# Fitting an antibody to the basic helices of ribosomal protein bS20

A surface crowded with lysine and arginine poses a chemical problem. These side chains offer positive charge at their tips and hydrocarbon along their stems, but they are flexible and comfortable in water, which a binder must displace to reach them. Such was the mostly helical site on the target, small ribosomal subunit protein bS20 from Mycoplasma.

Target sequence: MPNILSNAKSLKKDKARRLVRIAAKKNLKRVIDKSLESKDISLVYKTLDSQLSRGIIKKNKCNRLKARYASRINGLK

Starting antibody Fv: VH: QVQLQQPGAELVKPGASVKMSCKASGYTITSYWMTWVKQRPGQGLEWIGDIHSGAGFINYNEKFKSKATLTVDTSSSTAYMQLRSLTSEDSAVYYCARLLESDYFYTTGSDYWGQGTSVTVSS VL: DIVLTQSPVSLAVSLGQRATISCRASESLDSYGDDDLYWYQQKPGQAPKLLIYRASNLQSGIPARFSGSGSRTDFTLTIHPVEADDVATYYCQQDEGTTPTFGGGTKLEIK

Folding the sequences together gives this model.
Amino acid sequence: MPNILSNAKSLKKDKARRLVRIAAKKNLKRVIDKSLESKDISLVYKTLDSQLSRGIIKKNKCNRLKARYASRINGLK
Amino acid sequence: QVQLQQPGAELVKPGASVKMSCKASGYTITSYWMTWVKQRPGQGLEWIGDIHSGAGFINYNEKFKSKATLTVDTSSSTAYMQLRSLTSEDSAVYYCARLLESDYFYTTGSDYWGQGTSVTVSS
Amino acid sequence: DIVLTQSPVSLAVSLGQRATISCRASESLDSYGDDDLYWYQQKPGQAPKLLIYRASNLQSGIPARFSGSGSRTDFTLTIHPVEADDVATYYCQQDEGTTPTFGGGTKLEIK
């Protein structure tokens, strides 16, 4: 039984996941830029929590990004 | 220039606790993660946890959650790790390291390390 | 946890030749389309020293004879030409998963 269709399905699924992650990164960048301007971290936290629950990032990366931008915004005030 | 200063050695008895320091200079300790790493003699590296004192985050490796406590005294720019209920398995060199961030989403890894504290647990 | 498997465990290379060290991850390291894979050098009695970050980027102050390549799950550290100063243990490390993990290490010797 050939696995050609199964392999093509797996490759298509991997490409779709990668596109989702790239789009999430671009969206997070826009949210970060807005939050640095407004000096309000809340939308960054909300966006990161959404990406974590969707499985786009894992807890360690989520916490690293939260800490980075909380610290940066605090330095702006 | 960035420096992380650790005491060279600690000799401790089984069942006791030890609290070791990592004094940061040349940067603002509250702006970066401080990572702690264990290395038993002749063994590889094992991540214990890290702390971002400015933002109030602490991450632990689940294996060390009941063993280690990470704190920072911002007034002295000093990070601390306390190890409790010491056994011979805790005899190791313990490093602190700064985690460097590079852009919006990424870290550069640990660019500066302390010299390590050698903990010896002996009966 | 993401397991990093390094190979070989040790190798001996003649001065001036190429050393190649492999690191394989149990999961892909590219959550945002980039690889969170790092290479460290550790000499006896010293702290680890960062060589390569995000798979292929040379850390400031590291000689250009060190290079990193690979993506997703398969990564390589290359040292060419090997010099006497390169006798050390090399570790890969990932920062993608919930718990950062290190590979088991690869010991480089001069033969």

Nothing was measured in a lab, so every structure and outcome here is a computed prediction. Antibody residues are marked HC (heavy chain) or LC (light chain) and numbered sequentially along each chain, while unmarked residues belong to the target. The starting Fv served as the first lead.

## HC CDR3 and its surroundings

The first mutant had serine in place of HC Thr107, which only grazed Arg64 and Arg68. The complex was predicted to be about equally stable, and the current lead stayed. Serine still brushed Arg68, so threonine's extra methyl group probably contributed little.

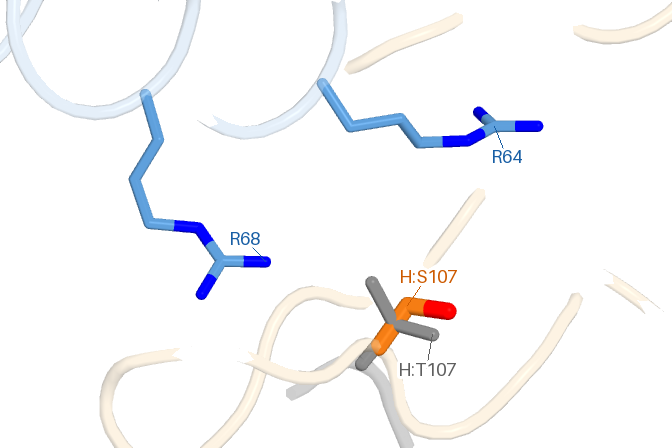
Serine in place of HC Thr107 near Arg64 and Arg68, with the old side chain gray, the new one orange and target residues blue. Only one of the repeated predictions is pictured each time, with dashes for its possible hydrogen bonds; some don't hold up in repeat predictions, and the text doesn't count them.

Next came glycine in place of HC Phe105, whose ring rested against Lys25, Leu28 and Lys29. Predicted binding deteriorated sharply, and the mutation was dropped. The antibody could no longer be placed reliably on the target. Glycine probably left the leucine and lysine stems uncovered, and may also have loosened the loop.

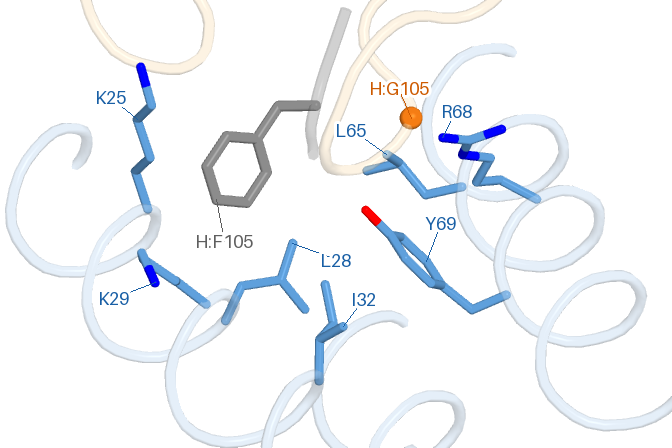
Glycine in place of HC Phe105, with target residues including Lys25, Leu28 and Lys29.

Another mutant combined methionine in place of HC Phe105, histidine in place of HC Asp103, and serines in place of LC Asp36 and LC Asp95. Besides the ring's packing, these positions had supplied a backbone hydrogen bond to Arg68 (HC Asp103), a salt bridge to Lys61 (LC Asp36), and bonds to Asn60 and Arg64 (LC Asp95). The prediction placed it far below the current lead, with no dependable binding geometry. Removing three acids opposite a basic surface was a plausible cause, though no single mutation could be blamed.

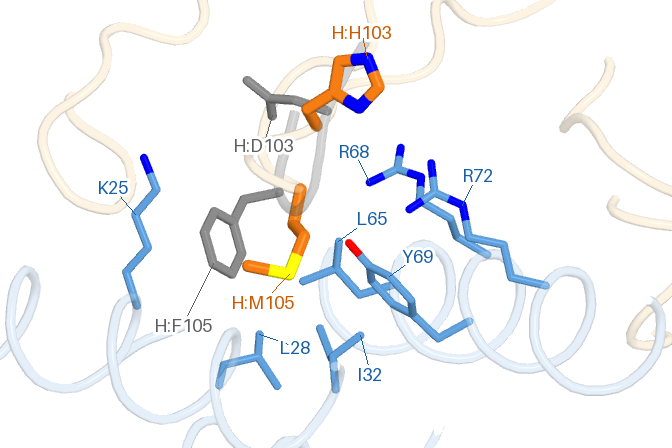
Methionine in place of HC Phe105 and histidine in place of HC Asp103, with target residues including Lys25, Leu28 and Arg68.

## Beside Lys61 and Arg64

With leucine in place of LC Asp36, the salt bridge partner of Lys61, the complex was predicted to be more stable. This mutant became the current lead. Leucine hardly reached Lys61, but LC Ser31 now hydrogen-bonded to that lysine, LC Glu96 paired with Lys58, and HC Asn59 packed against Asn60. Hydrogen bonds from HC Tyr106 to Lys25 and LC Asp95 to Asn60 disappeared. The gain seemed to come from rearranged neighbours more than from leucine's own contact.

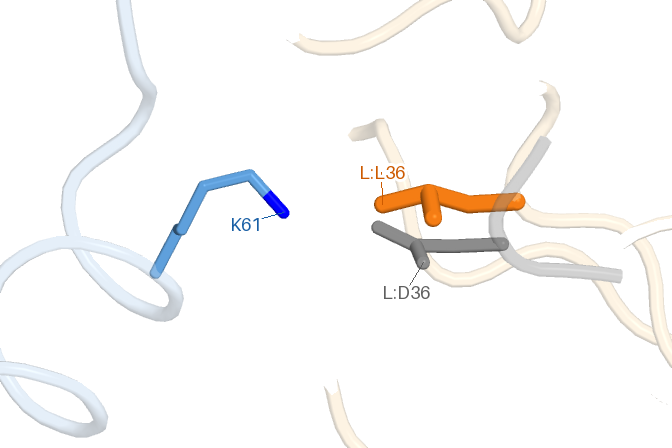
Leucine in place of LC Asp36, beside Lys61.

Serine in place of HC Thr107, still at the fringe of Arg64 and Arg68, was then tried on this background. Predicted binding persisted essentially unchanged, and threonine stayed. Serine again skimmed Arg68. Elsewhere, the bridge from LC Glu96 to Lys58 vanished while contacts to Lys25 and Arg21 appeared, suggesting that exposed polar pairings could trade off cheaply.

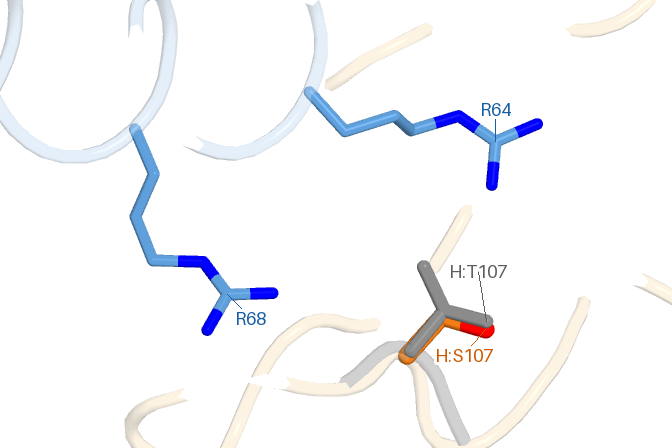
Serine in place of HC Thr107, shown with Arg64 and Arg68.

## Across both chains

One mutant carried phenylalanine in place of HC Tyr104, tyrosine in place of LC Asp95, lysine in place of LC Glu96 and leucine in place of LC Gly97. HC Tyr104 had packed against Lys29, Ile32 and Asp33, hydrogen-bonding to the last. The two acids had paired with Arg64 and Lys58 respectively, and the glycine had lain lightly against Lys58 and Asn60. The computed ranking fell far below the current lead, and no trustworthy arrangement emerged. Lost acids, added positive charge and extra bulk in LC CDR3 could all have contributed.

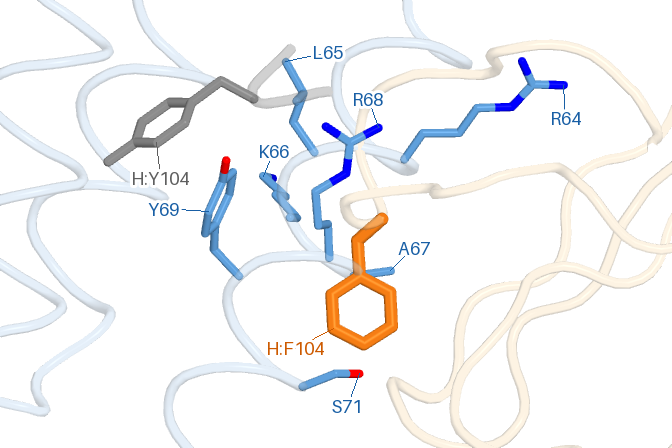
Phenylalanine in place of HC Tyr104, overlaid on the earlier design's pose, with target residues including Arg68 and Tyr69.

The following mutant had serine in place of HC Asn59, asparagine in place of HC Asp103, lysine in place of HC Tyr104 and glutamate in place of LC Asp34. In that order, the old residues had contacted Asn60 and Asn63, Arg68, the patch around Ile32, and Lys25. The complex was predicted to be much less stable, and the set was discarded. Its geometry was too uncertain to read, although a more positive HC CDR3 may have suited the basic surroundings poorly.

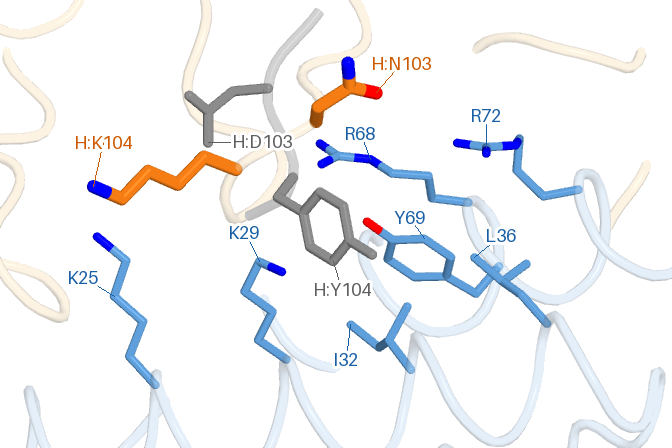
Lysine in place of HC Tyr104 and asparagine in place of HC Asp103, overlaid on the earlier design's pose, with target residues including Lys29, Ile32 and Arg68.

Serines in place of HC Trp33 and HC Asn59 were then combined with tryptophans in place of HC Thr107 and LC Tyr32. HC Trp33 had covered Asn63, Arg64 and Ala67, while LC Tyr32 had nestled among Ala24, Lys25, Leu28, Ile57 and Lys61, bonding to Gln51. The other two had touched Asn60 and Asn63, and the edges of Arg64 and Arg68. Predicted binding deteriorated greatly, leaving no credible docking and the current lead intact. Hollowing out one contact while crowding others might explain it, but the effects were inseparable.

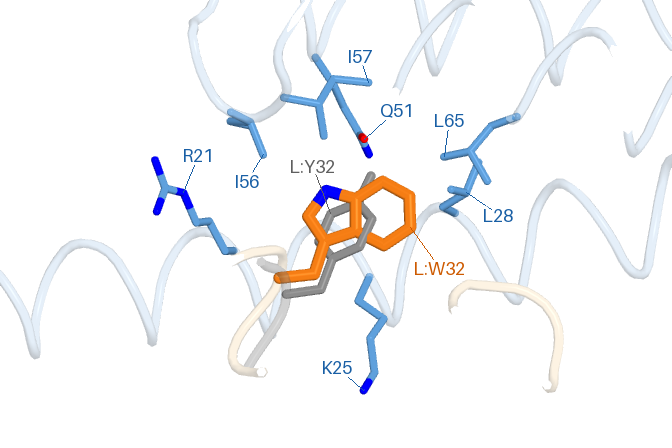
Tryptophan in place of LC Tyr32, with target residues including Lys25, Leu28, Gln51 and Ile57.

A further mutant had methionine in place of HC Phe57, proline in place of HC Glu101, serine in place of HC Thr107 and asparagine in place of LC Asp34. The phenylalanine had packed on Asn63, Lys66 and Ala67, the acids had paired with Arg68 and Lys25 respectively, and the threonine was peripheral. It was computed to rank far below the current lead. Methionine kept Lys66 and Ala67, and proline still touched Arg68, but the serine and asparagine made no lasting contact. Since that serine was tolerated alone, the two lost salt bridges were likelier suspects.

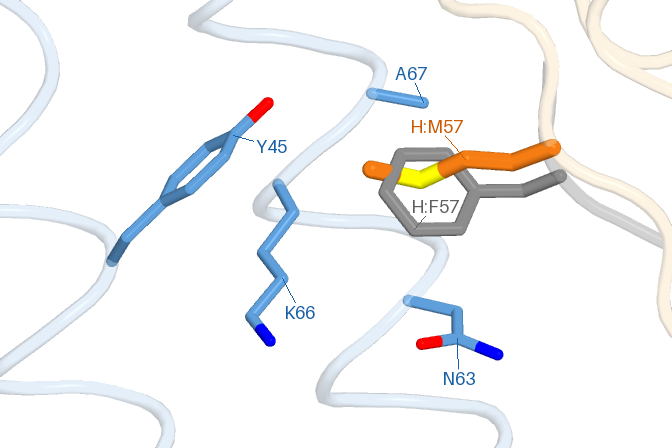
Methionine in place of HC Phe57, with Tyr45, Asn63, Lys66 and Ala67.

## The LC acids facing Arg18 and Lys58

With glutamate in place of LC Asp30, which bridged to Arg18, the modelled complex was about as stable as before, and aspartate stayed. The longer acid found no steady partner. Perhaps nearby negative charge mattered more here than one particular pairing.

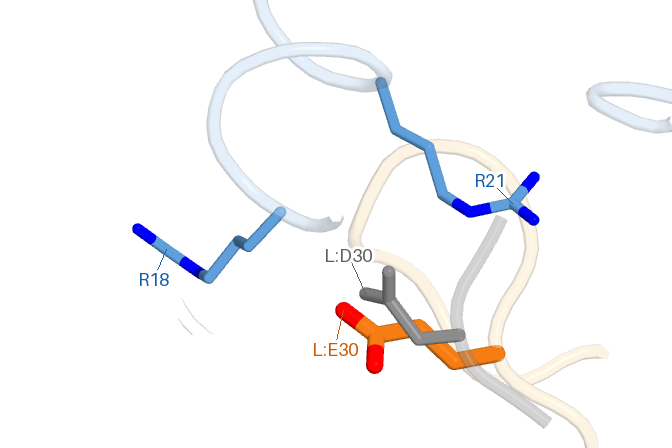
Glutamate in place of LC Asp30, near Arg18 and Arg21.

Aspartate in place of LC Glu96 shortened the acid that paired with Lys58. Predicted binding deteriorated, so glutamate was retained. Aspartate scarcely reached the lysine, which paired with LC Glu27 instead. Reach may have mattered, but this bridge had vanished harmlessly in an earlier mutant, so the contacts did not fully explain the loss.

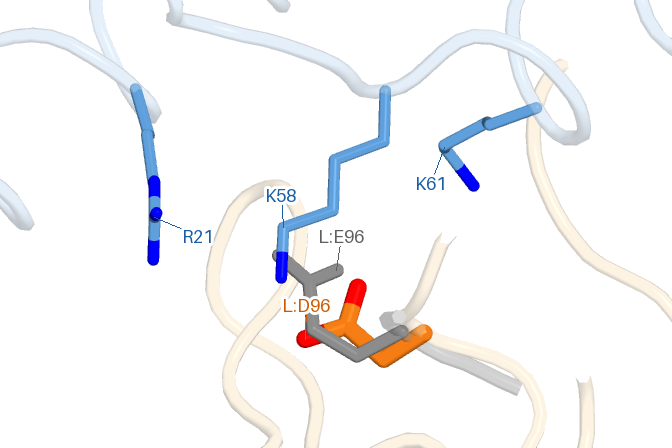
Aspartate in place of LC Glu96, with Arg21, Lys58 and Lys61.

## HC CDR3 and LC CDR1

Glutamine in place of HC Tyr104 removed the ring that contacted Lys29, Ile32 and Asp33. The prediction put this mutant level with the current lead, which was kept. Those contacts disappeared, but backbone hydrogen bonds to Arg68 and Tyr69 survived, and new pairings appeared elsewhere, including LC Asp30 with Arg21. Despite its extensive packing, the ring seemed dispensable.

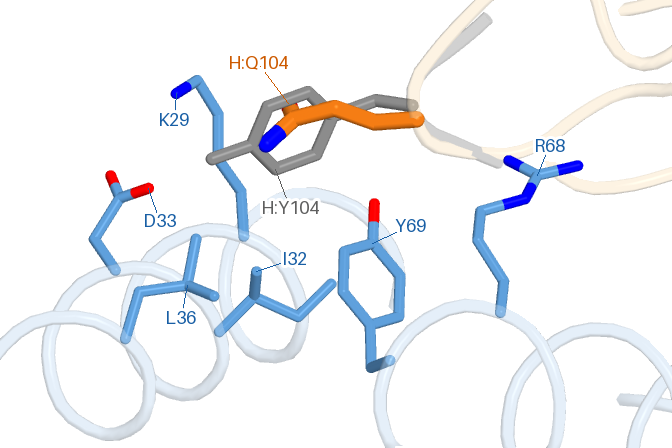
Glutamine in place of HC Tyr104, with target residues including Ile32, Asp33, Arg68 and Tyr69.

The next mutant had isoleucine in place of HC Leu99 and aspartates in place of HC Thr108, LC Gly33 and LC Leu36. HC Leu99 had packed on Arg64, HC Thr108 had no regular partner, and the LC residues had only skimmed Arg18 and Lys61 respectively. The complex was predicted to be more stable, making this the current lead.

LC Asp33 paired with Arg21, and the restored LC Asp36 with Lys61. HC Ile99 only grazed Arg64, and HC Asp108 made no steady contact. New backbone hydrogen bonds reached Arg68 and Lys58, while packing on Asn63 was lost. Added negative charge probably helped, though no mutation earned individual credit. The return of LC Asp36 suggested that its value depended on its neighbours.

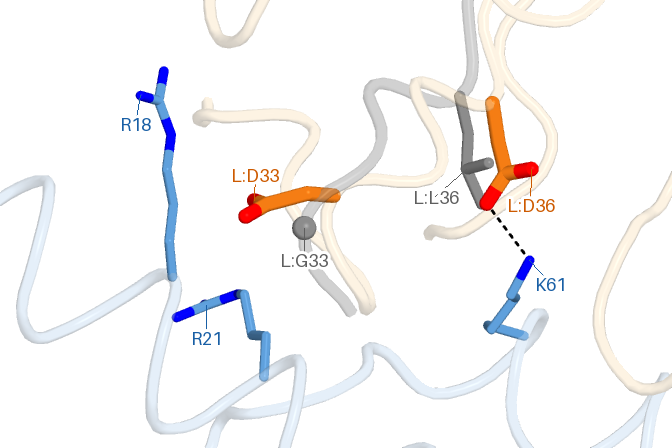
Aspartates in place of LC Gly33 and LC Leu36 with Arg18, Arg21 and Lys61, the old binder overlaid on the new pose.

Leucine in place of HC Glu101 altered a residue that both packed against Arg68 and paired with its charge. Predicted binding deteriorated steeply, and glutamate stayed. Leucine kept the packing, but the salt bridge went, along with backbone hydrogen bonds from HC Ser102 and HC Tyr106 to Arg68. The acid probably held this arginine where the loop could grip it, consistent with the earlier proline-containing mutant.

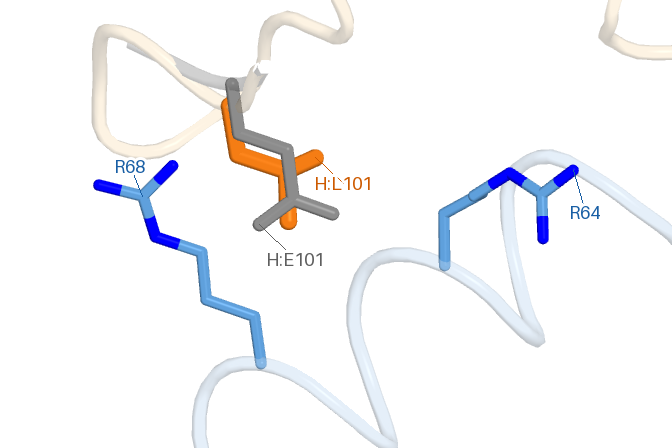
Leucine in place of HC Glu101, with Arg64 and Arg68.

Methionine in place of LC Tyr32 changed a residue now packed among Ala24, Lys25, Leu28, Gln51, Ile56, Ile57 and Lys61, with hydrogen bonds to Gln51 and the Ile56 backbone. It was computed to rank below the current lead and was not kept. Methionine retained Lys25, Ile57 and Lys61 but lost the rest. The niche apparently preferred tyrosine's flat ring and polar tip.

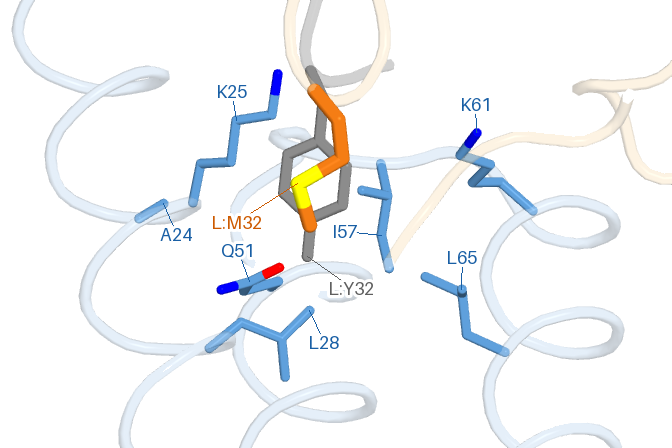
Methionine in place of LC Tyr32, with target residues including Lys25, Leu28, Gln51 and Ile57.

## The whole interface

The best design overall carried HC Ile99, HC Asp108 and LC Asp33, and its predicted binding was far better than that of the starting Fv.

Final sequence: VH: QVQLQQPGAELVKPGASVKMSCKASGYTITSYWMTWVKQRPGQGLEWIGDIHSGAGFINYNEKFKSKATLTVDTSSSTAYMQLRSLTSEDSAVYYCARILESDYFYTDGSDYWGQGTSVTVSS VL: DIVLTQSPVSLAVSLGQRATISCRASESLDSYDDDDLYWYQQKPGQAPKLLIYRASNLQSGIPARFSGSGSRTDFTLTIHPVEADDVATYYCQQDEGTTPTFGGGTKLEIK

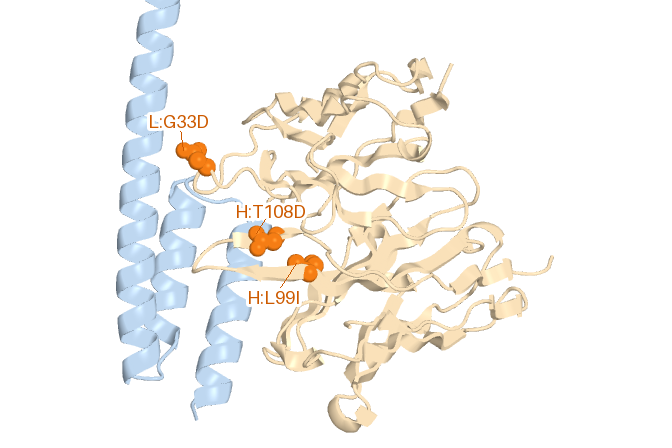
The final complex, with the target pale blue, the binder pale orange and side chains differing from the start as orange spheres.

The predictions favored an acidic binder with well-seated aromatic rings. Single mutations supported glutamate at HC 101 for Arg68, phenylalanine at HC 105 over Lys25, Leu28 and Lys29, tyrosine at LC 32 beside Gln51 and Ile57, and glutamate over aspartate at LC 96 near Lys58. HC Trp33 and HC Phe57 covered Ala67, HC Asp50 and LC Asp95 paired with Arg64, and LC CDR1 acids met Arg21, Lys25 and Lys61, although these were not shown to be individually necessary.

HC 104, HC 107 and LC 30 tolerated the polar replacements tried singly, and the preference at LC 36 seemed to vary with context. What the predictions argued against was stripping the rings from HC 105 or LC 32, leaving Arg68 without its acid, or making several mutations together that reduced the binder's negative charge.